# Side-chain requirements at a nanobody interface with PhnG

The target is bacterial PhnG, a subunit of alpha-D-ribose 1-methylphosphonate 5-triphosphate synthase: MTETAVTEASERLSVLARMAPERISEEAEILLPALGDIEVLQSRSGLVMLPMRDTVTGTDFHLGEVLVSEAHIRLPGGTEGYGMVTGHDLERAMAMAVIDGALAAGVDVERLIRVIAEEAARQAEDDRDTLRAIEATRVDMETF

The starting binder is a nanobody (VHH) of 112 residues: EVQLVESGGGLVQAGGSLRLSCVASGITIRGALMAWYRQPPGNERDWVATIAYNIPDYADSVKGRFTVSRDNAKNTLYLQMNSLEPEDTATYYCWDNRRNIWGQGTLVTVSS

Predicted complex (target, then binder):
């Protein structure tokens, strides 16, 4: 079985950002005993400017501000973990950092990849169900 | 109703210790990112310590002297303050990140 789609850091972060809050917290708590004394390098929420690219000219400009939460940690061996999510969700950002750091340090990797791949599949199925519901509504309105 | 209620403040001699408590009601604190802040007389509120899961983080001025912890069964956040200095004199506040809720504060006065 290949788990390659969820081994990329950016795809893992996307899946974790949409995981149920109690579920991602549980995963972080499972990992913590094996990771030792974690140093927090940064944990904050703040507004960042959202750049937009004008696709006609290729020029960037700022459209607005987005609230983000981010966490940055260091494990005893020097390996670092990072989490970032939109919204006011520092707990998720920290859980994401713990999972990211565990993967980078080689802790519980096979299980974590499997958990993330299963969640990615569940999210993809939910997205397809939503699309099917939207299409069903659109067809119904068109036959009116 | 969600509330945070601090207690344990008081007058203490320099070099002494106090333990502050923050009892939460209306929410569970398990897994929550919570923090202690302090406001010295006539000054702005300063960050003291944060805890997320079992991961603590401290302001440099209190590292090695203060310990943040929590008891999920009692739904209570703690701040153990050792080797207190007069500069630690402040009103101490408990804070819940997700709901942006503060307690009423508990006064700590450290005398020479």
């Amino acid at each position: 079985m290949t788990e390659t789609a969820v081994t990329e850091a950016s795809e893992r972060l996307s899946v974790l950002a949409r995981m149920a809050p109690e579920r991602i917290s549980e995963e972080a708590e499972i990992l913590l005993p094996a990771l030792g004394d974690i140093e927090v390098l940064q944990s904050r929420s703040g507004l960042v400017m959202l750049p937009m690219r004008d696709t006609v000219t290729g020029t960037d400009f700022h459209l607005g501000e987005v609230l983000v939460s981010e966490a940055h940690i260091r494990l005893p061996g020097g390996t670092e973990g990072y989490g970032m999510v939109t919204g006011h969700d520092l707990e998720r950002a920290m859980a994401m950092a713990v999972i990211d750091g565990a993967l980078a340090a080689g802790v519980d990797v096979e299980r974590l990849i499997r958990v993330i791949a299963e969640e990615a599949a569940r999210q993809a199925e939910d997205d397809r169900d939503t699309l099917r519901a939207i299409e069903a509504t659109r067809v119904d309105m068109e036959t009116f | 109703e969600v509330q945070l209620v601090e207690s344990g403040g008081g007058l203490v001699q320099a070099g002494g210790s106090l333990r502050l408590s923050c009892v939460a009601s209306g929410i569970t604190i398990r897994g929550a990112l919570m923090a202690w802040y302090r406001q010295p007389p006539g000054n702005e509120r300063d960050w003291v310590a944060t805890i997320a899961y079992n991961i603590p983080d401290y302001a440099d001025s209190v590292k090695g002297r203060f310990t943040v912890s929590r008891d999920n069964a009692k739904n209570t956040l703690y701040l153990q303050m050792n080797s207190l200095e007069p500069e630690d004199t402040a009103t101490y506040y408990c804070w819940d990140n997700r709901r942006n809720i503060w307690g009423q504060g508990t006064l700590v006065t450290v005398s020479s």

Residues are numbered sequentially along each chain, not by an antibody scheme. All structures and binding effects described here are computed, and none has been measured.

The site on PhnG is largely helical. Target residues Leu32, Ile38, Val40 and Met94 form a nonpolar patch, accompanied by polar Ser25 and acidic Glu29 and Glu91. Nearby, a loop carrying His88 and Asp89 leads into the helix at Leu90.

The starting binder meets the nonpolar patch with Ala52, Tyr53, Ile55 and Asp57 of its second complementarity-determining region (CDR2). CDR1 contributes Arg30 and Leu33, while Asp96, Asn97 and Arg98 of CDR3 lie near target Glu91. Each step introduces a mutation into the best design so far, called the parent, and is judged against it.

## CDR2 at the nonpolar patch

With p.Ile55Val, predicted affinity for the target falls sharply. In the parent, binder Ile55 rests against target Leu32, Ile38 and Met94, whereas the valine variant cannot be placed reliably on PhnG. Valine keeps the branched shape but is one carbon shorter, so it may leave the patch incompletely covered. Isoleucine stays.

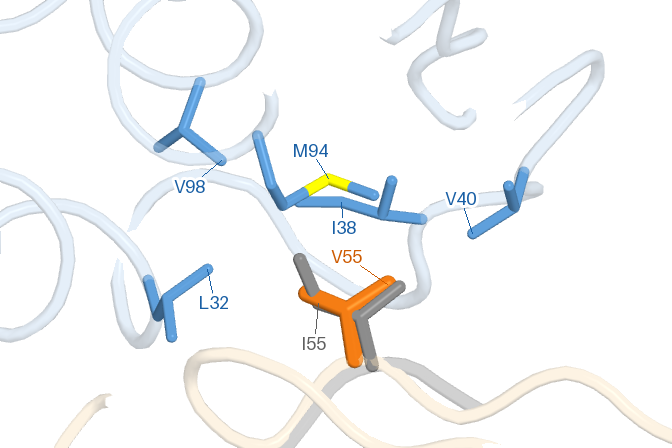
The p.Ile55Val mutation, with the old side chain in gray, the new one in orange, and target Leu32, Ile38, Val40, Met94 and Val98 in blue. Each close-up shows one of several predicted models, with close polar atoms joined by dashes; the text counts only contacts that most of the models share.

The mutation p.Ala52Val is predicted to improve binding. Binder Ala52 touches target Met94, and valine keeps that contact while also reaching target Glu91. Its added methyl groups plausibly fill space against the helix. Although binder Asn97 loses its contact with target Leu90 and its hydrogen bond to Glu91, the variant becomes the parent.

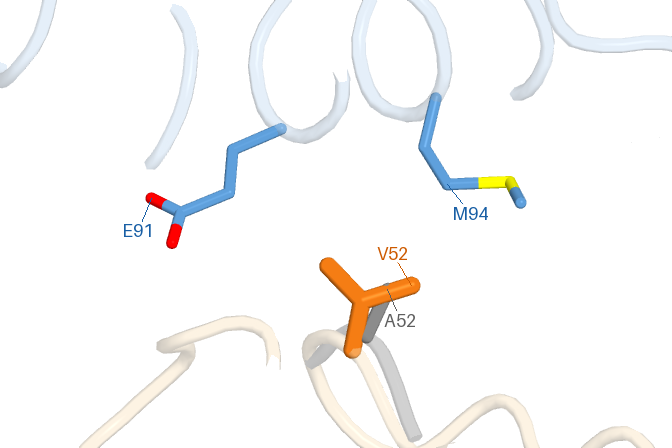
The p.Ala52Val mutation beside target Glu91 and Met94.

Set against this parent, the p.Asn54Thr variant is predicted to bind more tightly. Both asparagine and threonine only graze target Leu32, so direct contact does not explain the gain. The neighbouring binder residue, Tyr53, now packs against target Glu91, which suggests that the small, branched threonine helps to position the loop. Thr54 is carried forward with Val52.

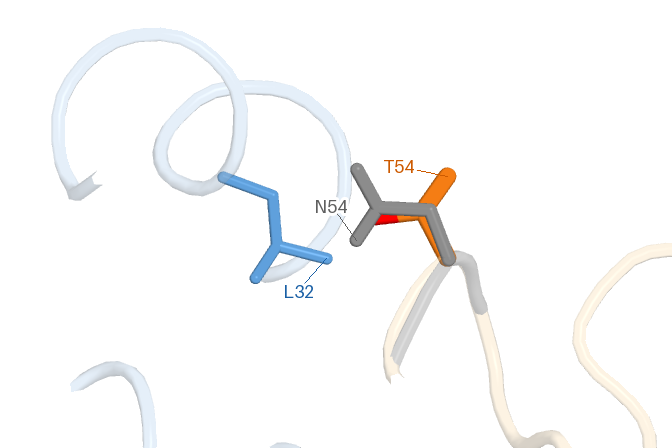
The p.Asn54Thr mutation beside target Leu32.

Once p.Ile55Met is in the sequence, affinity is expected to be much lower. The packing of binder Ile55 against target Leu32, Ile38 and Met94 gives way to a model with no dependable binding arrangement. Methionine is nonpolar but longer, unbranched and more flexible, so hydrophobicity alone appears insufficient here.

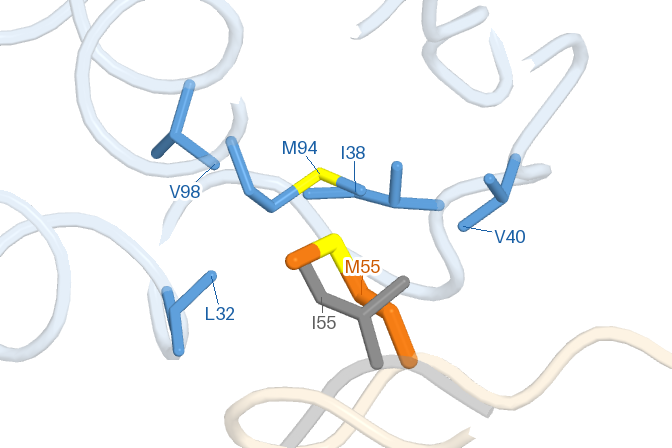
The p.Ile55Met mutation among target Leu32, Ile38, Val40, Met94 and Val98.

The modelled complex with the binder bearing p.Ile55Leu is likely far looser than with the parent. Leucine touches target Leu32, Ile38 and Met94 just as isoleucine does, but binder Tyr53 no longer packs against target Glu91, nor binder Asp57 against target Val40. The two side chains are isomers that branch at different carbons, so a change of shape may be enough to unsettle the surrounding loop.

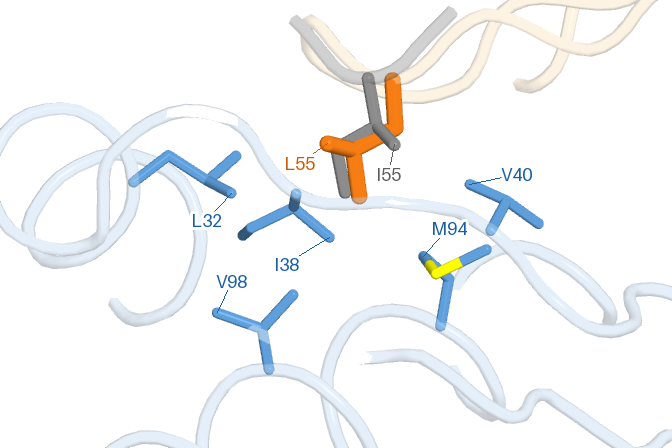
The p.Ile55Leu mutation among target Leu32, Ile38, Val40, Met94 and Val98.

In the event of p.Ile55Lys, affinity is predicted to decrease greatly. The variant has no trustworthy placement, so its contacts cannot be compared with those of binder Ile55. Lysine lacks the branched shape of isoleucine and would bring a charge against target Leu32, Ile38 and Met94, whose side chains offer little to compensate for the water it must shed.

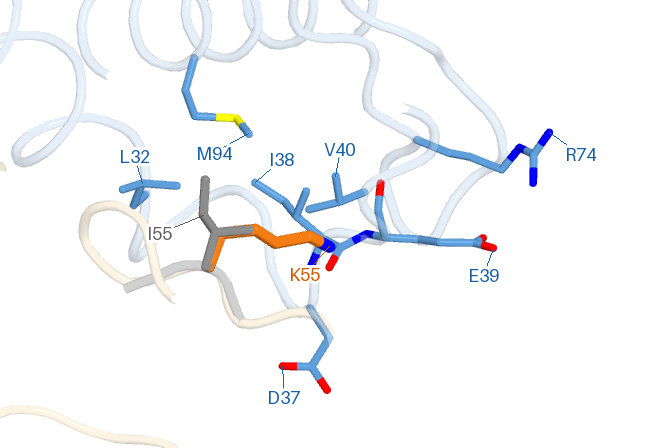
The p.Ile55Lys variant laid onto the parent's pose, with target Leu32, Asp37, Ile38, Glu39, Val40, Arg74 and Met94.

## The centre and margins of the CDR2 contact

The mutation p.Pro56His is expected to impair binding severely. Either residue merely brushes target Val40, but contacts change elsewhere. Binder Trp95 gains packing against target Leu90, and binder Asn97 gains hydrogen bonds to the backbone of target His88 and Leu90. Meanwhile, target Glu91 loses its hydrogen bond with the backbone of binder Leu33 and its packing with Tyr53, and binder Ile55 parts from target Ile38. A bulky ring in place of proline may shift how the whole binder sits, at a cost that the new contacts do not repay.

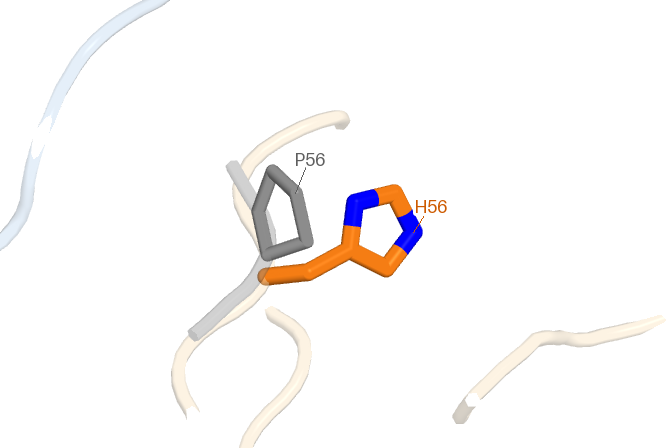
The p.Pro56His mutation, with no target residue close enough to be drawn.

Compared with the parent, the p.Tyr53His variant is predicted to bind far more weakly. Binder Tyr53 spans two helical segments of the target, lying against Ser25, Ala28, Glu29 and Leu32 in one and Glu91, Met94 and Ala95 in the other. It also hydrogen-bonds to Ser25 and the backbone of Glu91. Histidine keeps only the packing against the first segment and hydrogen-bonds to Glu29 instead, apparently being too short to bridge both.

Elsewhere in this variant, binder Arg98 gains packing against target Glu91 but loses the parent's salt bridge to target Asp89. Binder Val52 also loses its contact with Glu91, and binder Asn97 its hydrogen bond to target His88.

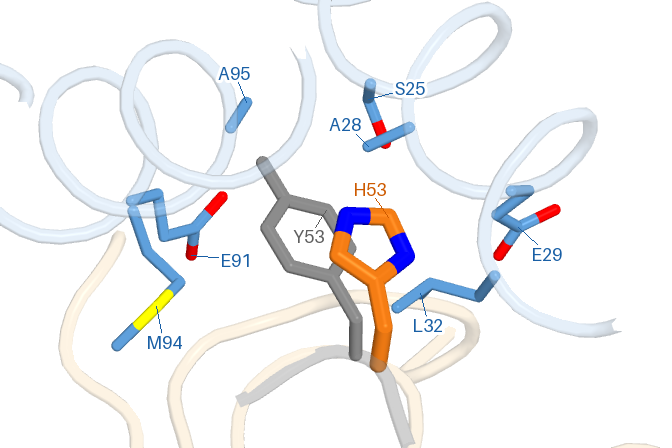
The p.Tyr53His mutation among target Ser25, Ala28, Glu29, Leu32, Glu91, Met94 and Ala95.

With p.Thr54Ile in place, computed affinity is lower. Isoleucine packs against target Leu32, which threonine hardly reaches, yet binder Tyr53 loses its packing against target Glu91. Among asparagine, threonine and isoleucine, only threonine is accompanied by that contact. Position 54 therefore seems to matter more for seating its neighbour than for touching the target itself.

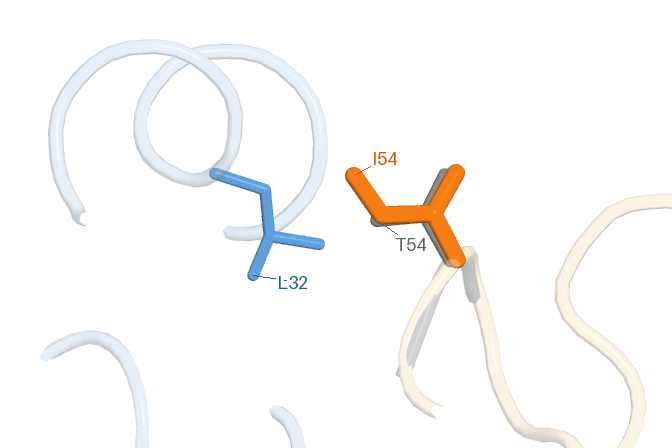
The p.Thr54Ile mutation beside target Leu32.

The binder bearing p.Pro56Lys is expected to form a looser complex than the parent. Lysine, like proline, makes only marginal contact with target Val40, while binder Asn97 loses its hydrogen bond to target His88. As with histidine, the effect looks indirect, perhaps arising from a change in loop conformation, although the predicted penalty is smaller.

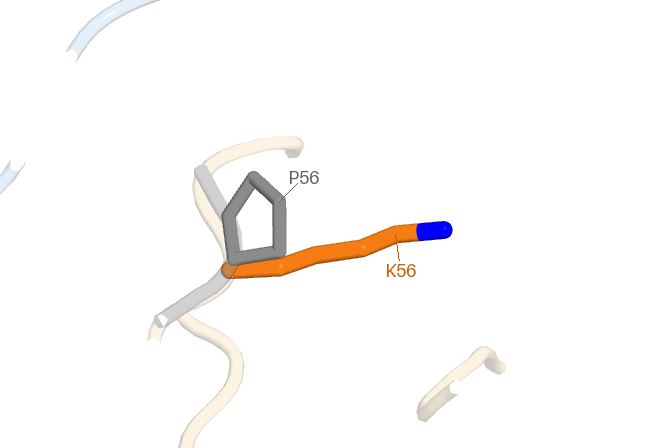
The p.Pro56Lys mutation, with no target residue near enough to appear.

With p.Tyr53Arg, modelled affinity drops steeply. No convincing complex emerges to replace the one in which binder Tyr53 bridges the helical segments. Arginine might seem suited to target Glu29 and Glu91, but its flexible, charged side chain presumably cannot reproduce the fit of an aromatic ring against target Leu32, Met94 and Ala95.

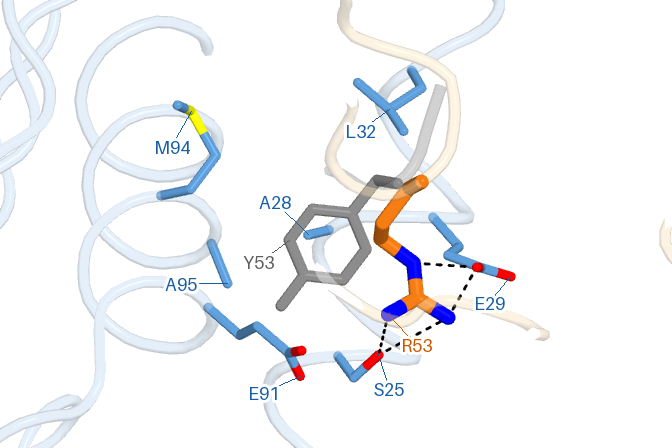
The p.Tyr53Arg mutation among target Ser25, Ala28, Glu29, Leu32, Glu91, Met94 and Ala95.

The mutation p.Asp57Ser makes little difference to predicted binding. Binder Asp57 leans on target Val40, whereas the shorter serine scarcely meets it. Neither this packing nor the negative charge appears important, which is reasonable for an acidic residue facing a nonpolar one. The parent keeps Asp57.

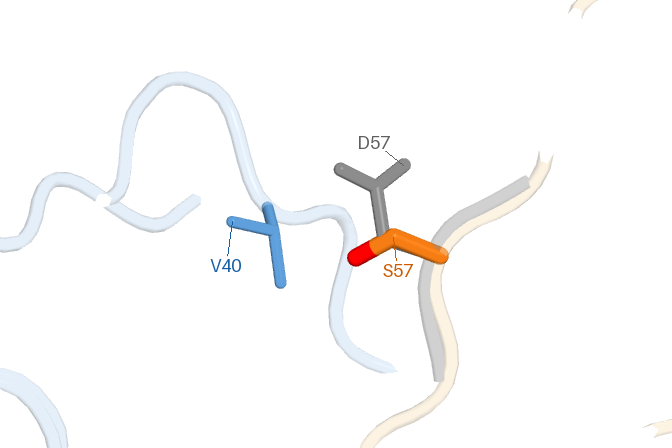
The p.Asp57Ser mutation beside target Val40.

## CDR1, CDR2 and the target's glutamates

Relative to the parent, the p.Arg30Asn variant is expected to bind more weakly. Binder Arg30, in CDR1, forms a salt bridge with target Glu29, which the shorter, neutral asparagine only skims. The packing of binder Tyr53 against target Glu91 and the salt bridge from binder Arg98 to target Asp89 also disappear. The charge pair at position 30 may thus help to steady the wider interface.

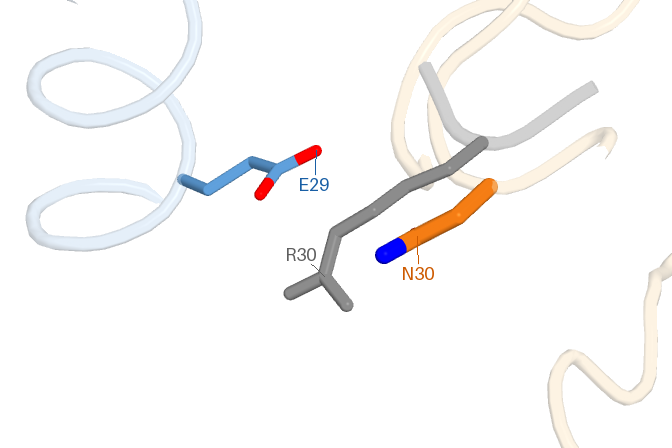
The p.Arg30Asn mutation beside target Glu29.

Once p.Val52Lys is introduced, predicted affinity is far lower. Binder Val52 fits against target Glu91 and Met94, but the lysine variant finds no well-defined position on PhnG. Although lysine could in principle pair with the glutamate, the results for alanine, valine and lysine together suggest a confined space best filled by a compact nonpolar group.

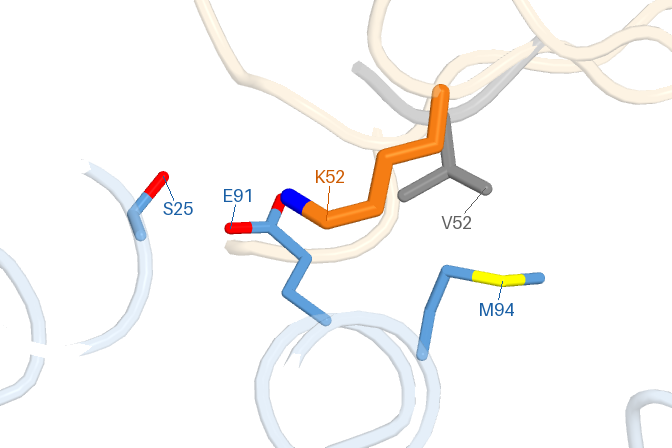
The p.Val52Lys mutation beside target Ser25, Glu91 and Met94.

The complex with p.Pro56Val is predicted to be about as tight as that of the parent. The faint contact of binder Pro56 with target Val40 is gone, and valine makes no persistent contact of its own. Proline is therefore apparently replaceable. Valine is also compact and restricts the backbone, which may explain why it fares better than histidine or lysine. The parent retains proline.

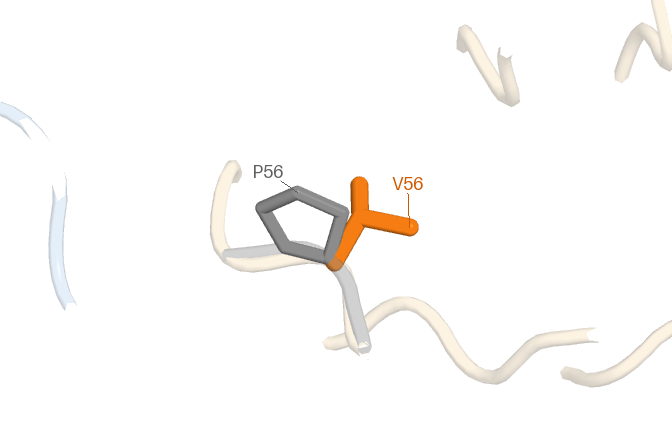
The p.Pro56Val mutation, with no target residue within drawing range.

In the event of p.Tyr53Ser, affinity is expected to decrease greatly. The extensive contacts of binder Tyr53 give way to an uncertain binding arrangement. Serine keeps a hydroxyl group, but without the ring it probably can neither fill the space between the helical segments nor link target Ser25 to the backbone of Glu91.

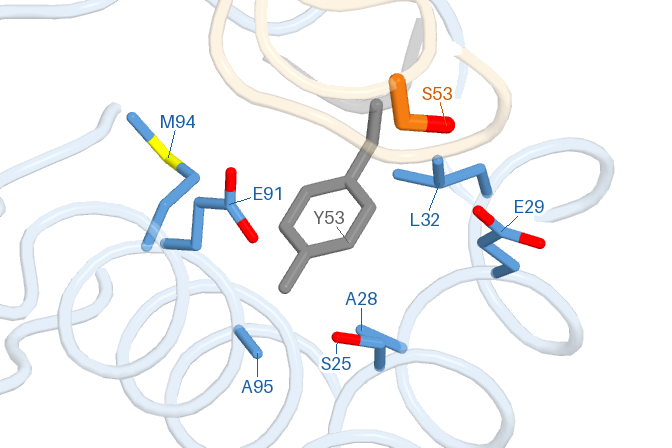
The p.Tyr53Ser mutation among target Ser25, Ala28, Glu29, Leu32, Glu91, Met94 and Ala95.

The mutation p.Leu33Tyr leaves computed binding much as it is. Like binder Leu33, tyrosine lies against target Leu90 and Glu91 and hydrogen-bonds to Glu91 through its own backbone. It adds a hydrogen bond to target Ser43, but binder Asn97 loses its bond to target His88, and binder Arg98 its salt bridge to target Asp89. Gains and losses may roughly cancel, and leucine stays.

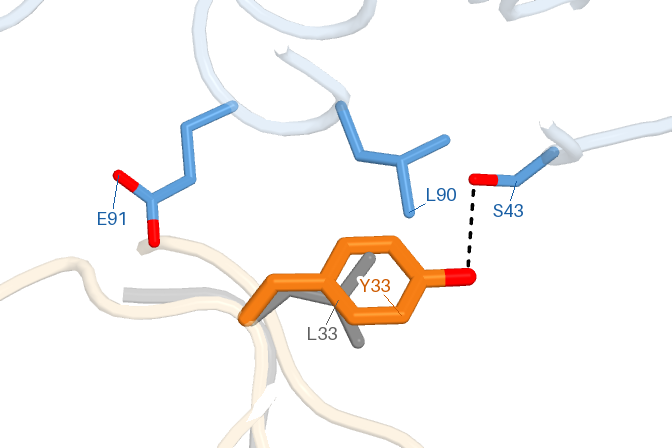
The p.Leu33Tyr mutation beside target Ser43, Leu90 and Glu91.

## The interface as a whole

The best design carries p.Ala52Val and p.Asn54Thr: EVQLVESGGGLVQAGGSLRLSCVASGITIRGALMAWYRQPPGNERDWVATIVYTIPDYADSVKGRFTVSRDNAKNTLYLQMNSLEPEDTATYYCWDNRRNIWGQGTLVTVSS

It is predicted to bind far better than the starting nanobody, and its interface is modelled with confidence.

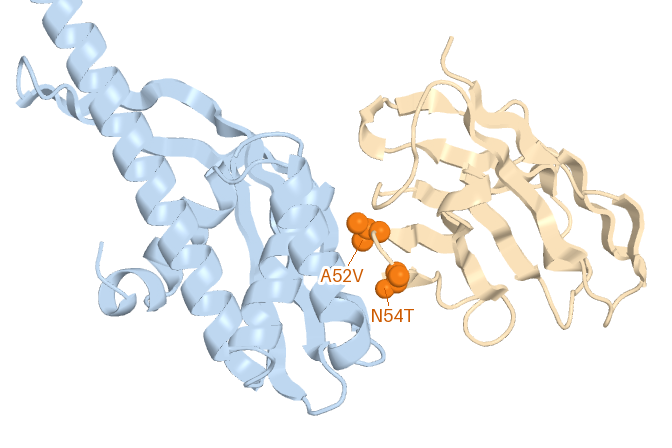
The whole final complex, with the target in pale blue, the binder in pale orange, and the side chains changed by p.Ala52Val and p.Asn54Thr as orange spheres.

The predictions favor a closely fitted CDR2, with binder Tyr53 and Ile55 carrying the interface. Position 53 appears to need both the ring and the reach of tyrosine to span the target's helical segments, and position 55 the particular shape of isoleucine against target Leu32, Ile38 and Met94. In support, the models prefer a compact nonpolar valine at binder position 52, a small branched threonine at 54, and a positively charged arginine at 30 opposite target Glu29. In CDR3, Asn97 hydrogen-bonds to target His88 and Arg98 pairs with target Asp89 and Glu91, although no step tests them directly.

The binder's margins allow more freedom, with tyrosine at 33, valine at 56 and serine at 57 each tolerated without clear predicted benefit. The predictions argue against replacing Tyr53, against even conservative changes to Ile55, and against isoleucine at 54 or histidine and lysine at 56. Despite the acidic residues in this site, they also disfavor long, positively charged side chains at binder positions 52, 53 and 55, where fit appears to count for more than charge.